Reading a nanobody interface on phospholipase A2

The nanobody in this study covers a patch of phospholipase A2 made from two separate stretches of the enzyme's chain. Each is partly helix and partly loop, and together they present aromatic rings, polar side chains and some positive charge. All the structures and binding effects described here come from computation, and none has been measured.

The target sequence: MKGLLTLAWFLACSVPAVPGGLLDLKSMIEKVTGKNALTNYGFYGCYCGWGGRGTPKDGTDWCCWVHDHCYGRLEEKGCHIRTQSYKYRFARGLVTCELGPLCQVQLCACDRKLVYCLKRNLRSYNPRYRYFPNILCF

The starting nanobody: QVQLVESGGGLVQSGDSLRLSCTASGRISDFLALGWYRQAPGKRRELVADILGPSTTDYADSVKGRFTISRDNTKDTVYLQMNSLKPEDTAVYYCNAVDFRTREHYWGKGTQVTVSS

This is the structural model for those sequences.
């Protein structure tokens, strides 16, 4: 649920002070997939950006469902998923999460799993699920 | 209910430019996203370009560098400037608006663009 609100919050707000953790996610998505994160994944299906119910629409939406649960577990442990920054490197298609405090490493791991999943599902990405109506998620 | 009316389509030669316009019956500043899609005969409707929020743009790979999407909130109009047109750009072009609250999609009736060799 909370990963959904944070991505939508970016889009609704023109404030320059964007939380660092969501900037890392945006950066990682864009580097790994080559696609603009907000337009392609900010409102995709039932779980990318603002999900919370229904059957995931496809493989891309499933990636986001898994990611939402990954974030939920970190929040239960007391991690500040919306604001926590981490450091990572991207080279030759590989994301390496740098060592650090537990929440930083685990947040990076959640995001790394997401972006690999999104990349594997690029062939099946369906533009009709871009900006998908929440009411159709049942 | 929002109505979208496209204009500016036509028959042109390869290399020419066209500017499409889409005028909305309501305020375009109230939409989550505004965009252009196209459909060639026998093919599925595909995204050409969109604007998310006030200024975040995205383009299909096939049109990057040639097409530019823009908006004029004072005229409630979305534009698609199409330069260096190719025969493969031939399609019906549809304007799209996405409601901010419901994510409901509104579609225009389309305008034909035909690019001859």
């Amino acid at each position: 649920m909370k990963g959904l609100l944070t991505l939508a919050w970016f889009l609704a707000c023109s404030v320059p002070a964007v939380p660092g953790g969501l900037l890392d996610l945006k950066s990682m998505i864009e580097k790994v997939t080559g696609k603009n994160a907000l337009t392609n994944y900010g409102f995709y299906g039932c779980y990318c950006g603002w999900g919370g119910r229904g059957t995931p629409k496809d493989g891309t939406d499933w990636c986001c469902w898994v990611h939402d649960h990954c974030y939920g577990r970190l929040e239960e442990k007391g991690c500040h998923i919306r604001t926590q920054s981490y450091k990572y490197r991207f080279a030759r298609g590989l994301v390496t999460c740098e060592l650090g405090p537990l929440c930083q490493v685990q947040l990076c791991a959640c995001d790394r799993k997401l972006v690999y999943c999104l990349k594997r599902n690029l062939r099946s990405y369906n533009p009709r699920y871009r900006y998908f109506p929440n009411i159709l998620c049942f | 209910q929002v109505q979208l009316v496209e204009s500016g389509g036509g028959l042109v030669q390869s290399g020419d430019s066209l500017r499409l316009s889409c005028t909305a019956s309501g305020r375009i500043s109230d939409f989550l996203a505004l965009g252009w899609y196209r459909q060639a005969p026998g093919k599925r409707r595909e995204l050409v370009a969109d604007i998310l929020g006030p200024s975040t743009t995205d383009y299909a790979d096939s049109v990057k560098g040639r097409f530019t999407i823009s908006r004029d909130n004072t005229k409630d109009t979305v534009y698609l400037q199409m330069n260096s047109l190719k025969p493969e750009d031939t399609a019906v072009y549809y304007c799209n608006a996405v409601d901010f609250r419901t994510r409901e999609h509104y579609w225009g009736k389309g305008t034909q663009v035909t690019v001859s060799s």

Residues are numbered sequentially along each chain, not by an antibody scheme. On the target, one stretch runs from K35 to F43 and the other from P127 to N134. Every mutation is in the nanobody, and each variant is built from, and compared with, the best design so far.

The first variant, L52M/R103Y, is expected to be a weaker binder than the start. In CDR2, L52 rests against the target's L38, T39 and F43, and methionine keeps these while also reaching Y131. In CDR3, R103 lies along the target's F43, W50, Y131, F132 and P133, but tyrosine loses W50 and Y131. The binder's L32 now meets Y131 as well. A rigid ring may follow this surface less well than a long, flexible arginine, though either mutation could be responsible.

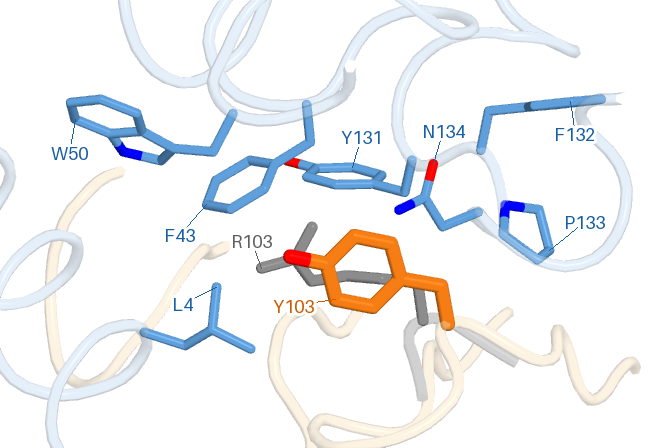
R103Y near the target's F43, W50, Y131, F132 and P133, with the old side chain in gray, the new one in orange and target residues in blue. Each close-up shows one of several predicted models, with close polar atoms joined by dashes; only those that persist from model to model count as bonds in the text.

D50N/L52M is far less likely to bind, by the model. The binder's D50, in CDR2, forms a salt bridge with the target's R130 and both hydrogen-bonds to and lies against Y131. Asparagine has nearly the same shape but no charge, and the variant cannot be placed reliably on the target. Since L52M still allowed a placement in the previous variant, suspicion falls on the lost charge.

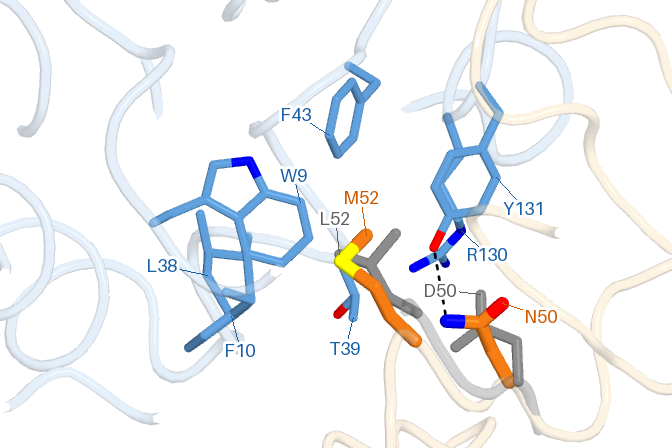
L52M and D50N, shown with the target's L38, T39, F43, R130 and Y131.

With L52F/D58S, the nanobody is expected to be a much weaker binder. D58, also in CDR2, hydrogen-bonds to the target's T39 and N40 and pairs with R130, tying the two stretches together. Serine is shorter and neutral, while phenylalanine brings extra bulk to the spot beside L38 and F43. No trustworthy complex emerges, so lost polar bonds and crowding are both plausible causes.

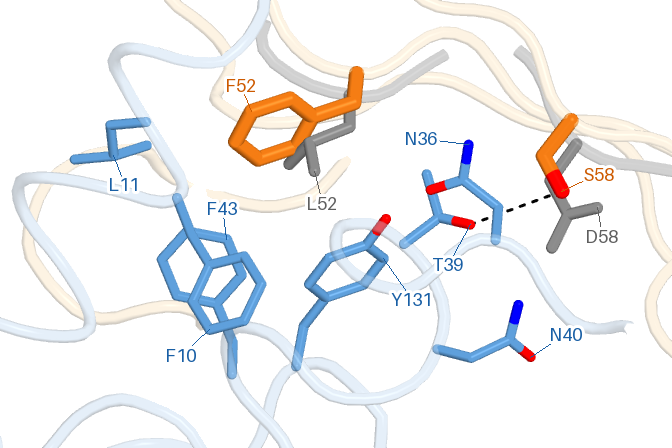
L52F and D58S beside the target's T39, N40, F43 and Y131.

The model finds A33W/V98I far less likely to bind. A33 in CDR1 and V98 in CDR3 both sit against the target's Y131. The mutations keep them nonpolar but enlarge them, greatly so at position 33, and the binding position becomes uncertain. Small side chains may be what leaves room for the tyrosine ring.

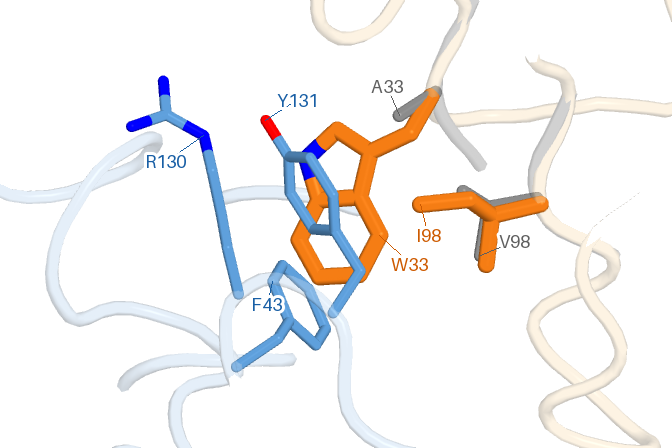
A33W and V98I laid onto the earlier design's pose, with the target's F43, R130 and Y131.

T56G/D58E is also expected to be a much weaker binder, with no dependable placement. T56 in CDR2 only grazes the target's N36 and T39, so glycine removes little contact, although it can loosen a loop. Glutamate keeps the charge of D58 but is one carbon longer, which may spoil its alignment with T39, N40 and R130. Preserving a charge does not necessarily preserve its geometry.

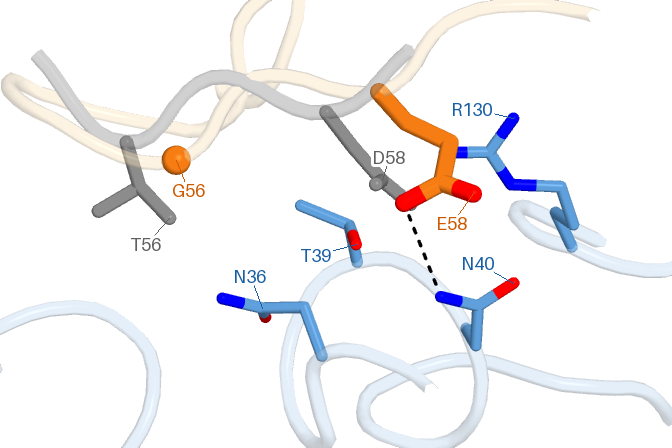
D58E and T56G with the target's N36, T39, N40 and R130.

A33V/T56S leaves the nanobody far less likely to bind, by the model, and its position on the target is unresolved. Serine trims a methyl group from a residue that hardly meets the target, whereas valine adds a branch right against Y131. Crowding at position 33 would fit both this result and the tryptophan variant, but both variants that alter position 56 also shrink it, so that loss could matter too.

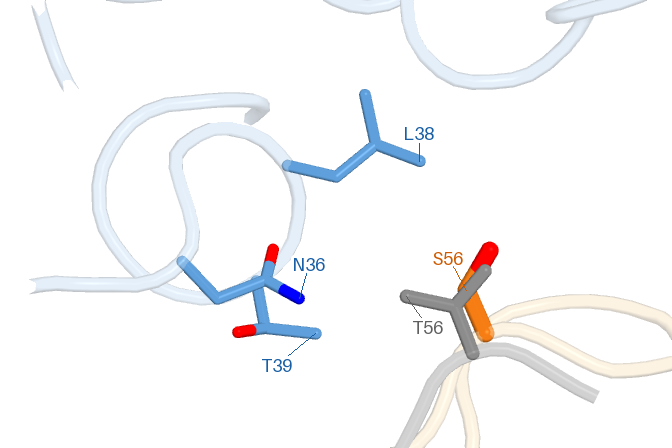
T56S near the target's N36, L38 and T39.

T56I/E104M is expected to be a stronger binder. Isoleucine still makes only glancing contact, but now brushes the target's L11 and L38 as well as N36 and T39. In CDR3, E104 merely skims the target's P133, whereas methionine settles against it. Both mutations put nonpolar side chains near nonpolar surface, a reasonable explanation for their joint gain. The binder's R103 loses the target's W50, so that contact appears dispensable. This variant becomes the best design so far.

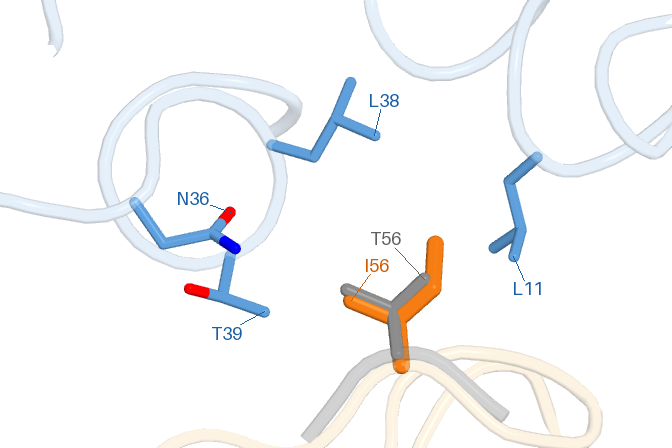
T56I with the target's L11, N36, L38 and T39.

Adding P54E/F100R gives a design that is more likely to bind, by the model. P54 in CDR2 lightly touches the target's L11, and glutamate makes no consistent contact at all. Position 100 in CDR3 has no lasting contact as either phenylalanine or arginine. The contacts do not explain the gain, although a change in loop shape is conceivable. Both mutations are carried forward with I56 and M104 in the new best design so far.

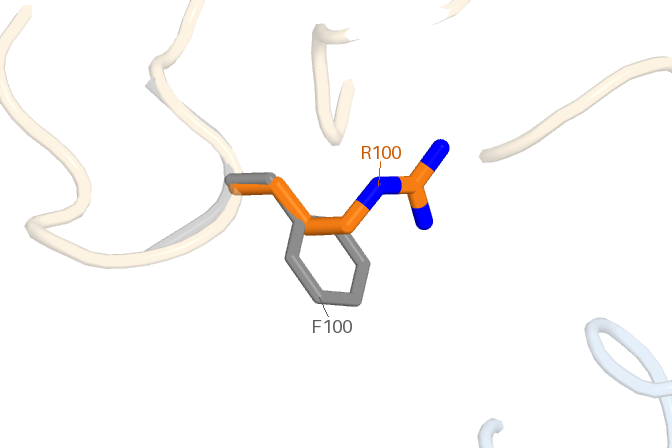
F100R, with no target residue close enough to be drawn.

L32A/V98L is expected to be a much weaker binder than that design. L32 in CDR1 leans on the target's F43, and alanine may be too short to reach it. Leucine at position 98 puts a larger, differently branched side chain against Y131. The variant has no convincing placement, perhaps because it opens a gap at one ring while crowding the other.

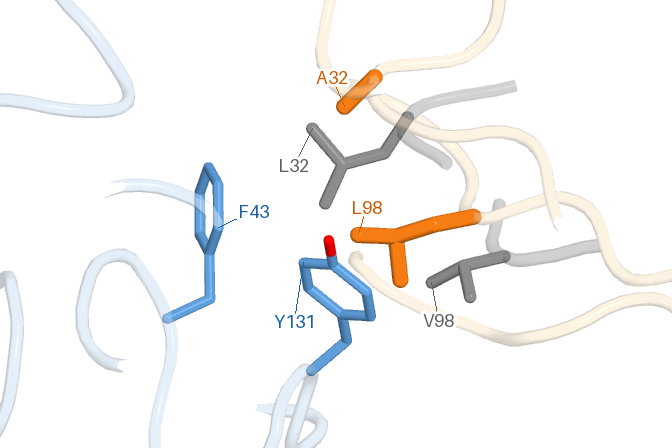
V98L and L32A next to the target's F43 and Y131.

By the model, L32V/R103V is less likely to bind. Valine at position 32 still reaches the target's F43. In the best design so far, R103 contacts F43, Y131, F132 and P133 and also hydrogen-bonds to the backbone of F132. Valine there gives up F43 and the hydrogen bond, and closer contact between the binder's I56 and the target's L11 does not rescue the variant. Arginine's reach and polar tip both seem useful.

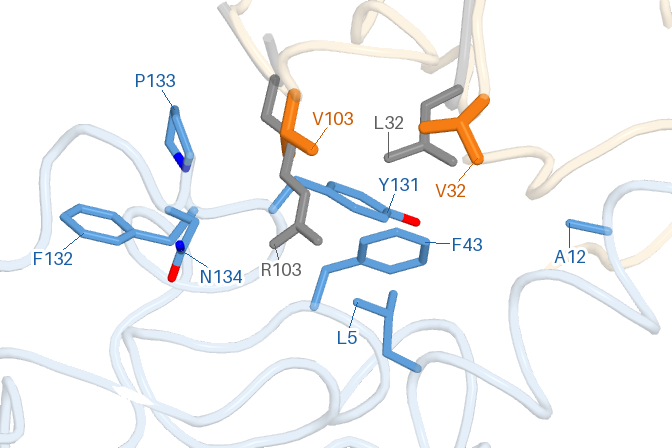
R103V and L32V with the target's F43, Y131, F132 and P133.

For D58W/R103F, the expectation is a much weaker binder. Tryptophan replaces the small acid that links the target's T39, N40 and R130 with a large neutral ring. Phenylalanine might suit the aromatic surface near position 103, but its side chain cannot hydrogen-bond to the F132 backbone. With no reliable complex to inspect, the two effects cannot be separated.

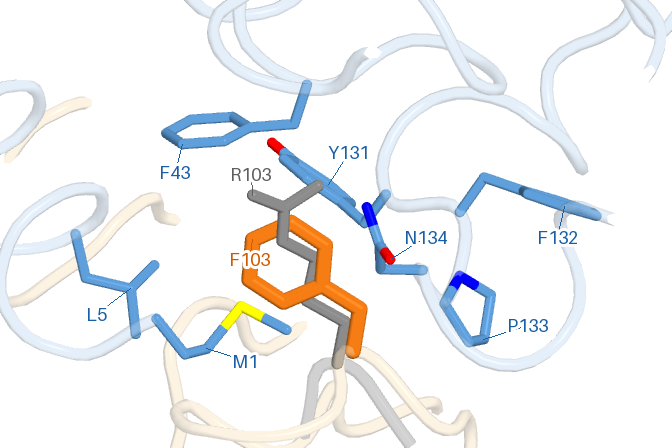
R103F beside the target's F43, Y131, F132 and P133.

L32Y/L52Q is far less likely to bind, by the model. Both original leucines touch the target's F43, and L52 also covers L38 and T39. Tyrosine adds bulk, and glutamine brings a polar amide to a largely nonpolar spot. The binding position is again uncertain, consistent with F43 preferring compact, greasy neighbors.

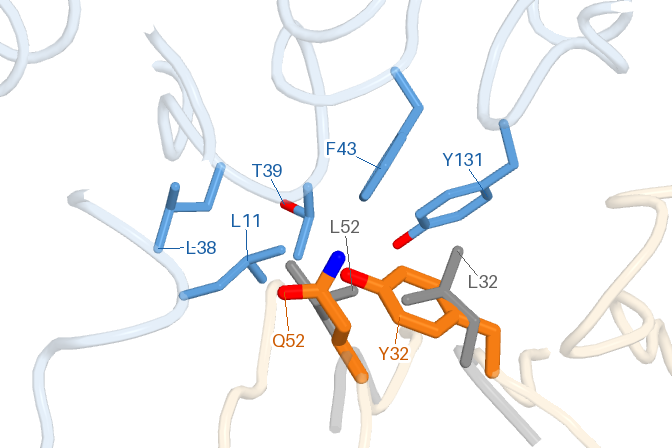
L52Q and L32Y with the target's L38, T39, F43 and Y131.

L32I/H105E is expected to be a much weaker binder, and here the altered contacts can be followed. Isoleucine stays against the target's F43. H105 in CDR3 rests on Y131 and hydrogen-bonds to its backbone, but glutamate holds no consistent contact, perhaps because a carboxylate has neither a ring nor a hydrogen to donate. Elsewhere, the binder's D58 loses its salt bridge to R130, while framework residue Y37 gains a hydrogen bond to that arginine. Losing the histidine may therefore disturb the interface beyond its own position.

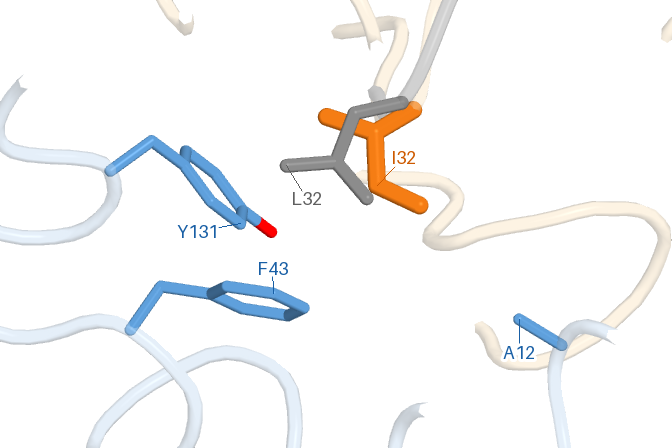
L32I near the target's A12, F43 and Y131.

The model rates L52I/I56F as far less likely to bind. Isoleucine keeps the target's L38, T39 and F43 and adds Y131. Phenylalanine presses against L38, replacing the light touches of I56 on N36, L38 and T39. These contacts do not account for so large a drop, a reminder that added contact need not mean a better fit.

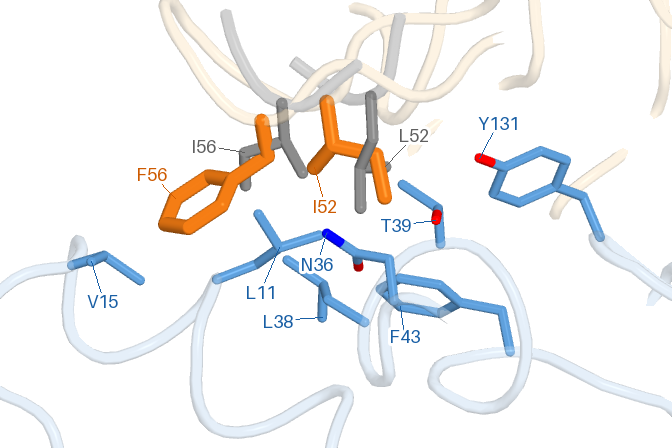
L52I and I56F with the target's N36, L38, T39, F43 and Y131.

I56T/R100F, which restores two starting residues, is expected to be a weaker binder. Threonine still grazes the target's N36 and T39 but no longer reaches L38, and position 100 remains without stable contact. Because E54 and M104 stay in place, at least one of I56 and R100 appears to contribute, though the result cannot say which.

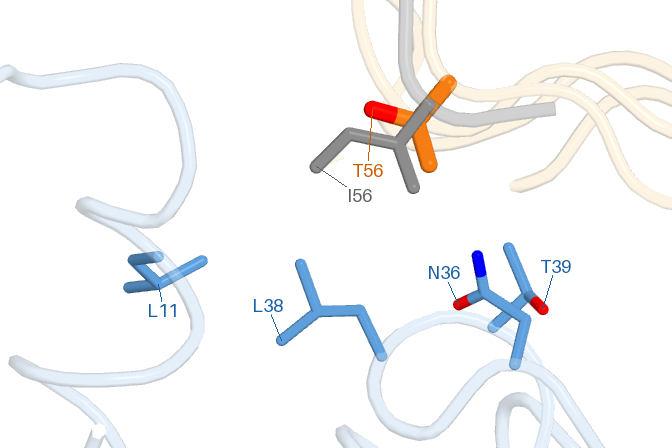
I56T near the target's L11, N36, L38 and T39.

A33F/D50V is far less likely to bind, by the model, and yields no credible placement. Phenylalanine puts a large ring where alanine meets the target's Y131. Valine can form neither the salt bridge to R130 nor the hydrogen bond to Y131. The result fits the earlier hints that position 33 should stay small and position 50 acidic.

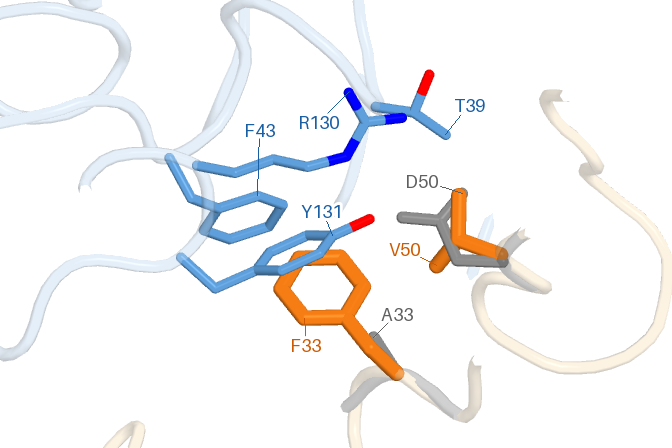
D50V and A33F laid onto the earlier design's pose, with the target's T39, F43, R130 and Y131.

The best design overall carries P54E/T56I/F100R/E104M. It is expected to be a much stronger binder than the start, although its interface is predicted with only moderate confidence.

Its sequence: QVQLVESGGGLVQSGDSLRLSCTASGRISDFLALGWYRQAPGKRRELVADILGESITDYADSVKGRFTISRDNTKDTVYLQMNSLKPEDTAVYYCNAVDRRTRMHYWGKGTQVTVSS

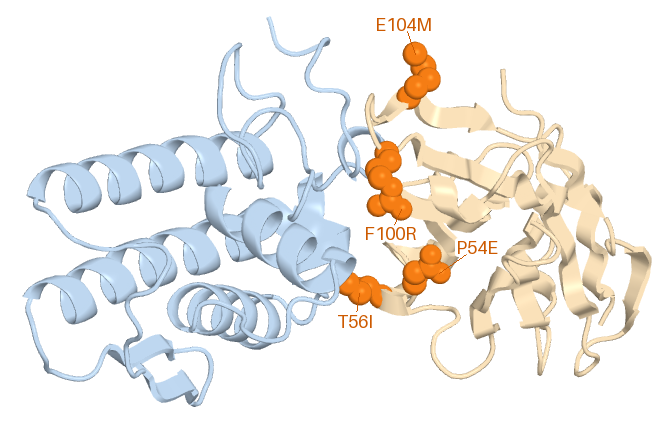
The whole final complex, with the target in pale blue, the binder in pale orange and the side chains that differ from the start as orange spheres.

On this target, the predictions favor a binder that fits closely around R130, Y131 and F43. They favor short acids at binder positions 50 and 58, both pairing with R130, with D50 also bonding to Y131 and D58 to T39 and N40. Around Y131 they favor the small A33 and V98, along with H105 for its backbone bond. F43 is best served by leucines at 32 and 52, and the Y131 to P133 loop by the long, hydrogen-bonding R103. The framework's L47 against R130 and D61 paired with K35 complete the interface, but are untested.

The predicted gains come at the margins, from the nonpolar pair I56 and M104 and from E54 with R100, whose benefit is unexplained. Since all mutations come in pairs, each single-position preference remains an inference. The pattern argues against neutralizing or lengthening the acids, adding bulk beside Y131, replacing the leucines at F43, or giving up R103 or H105.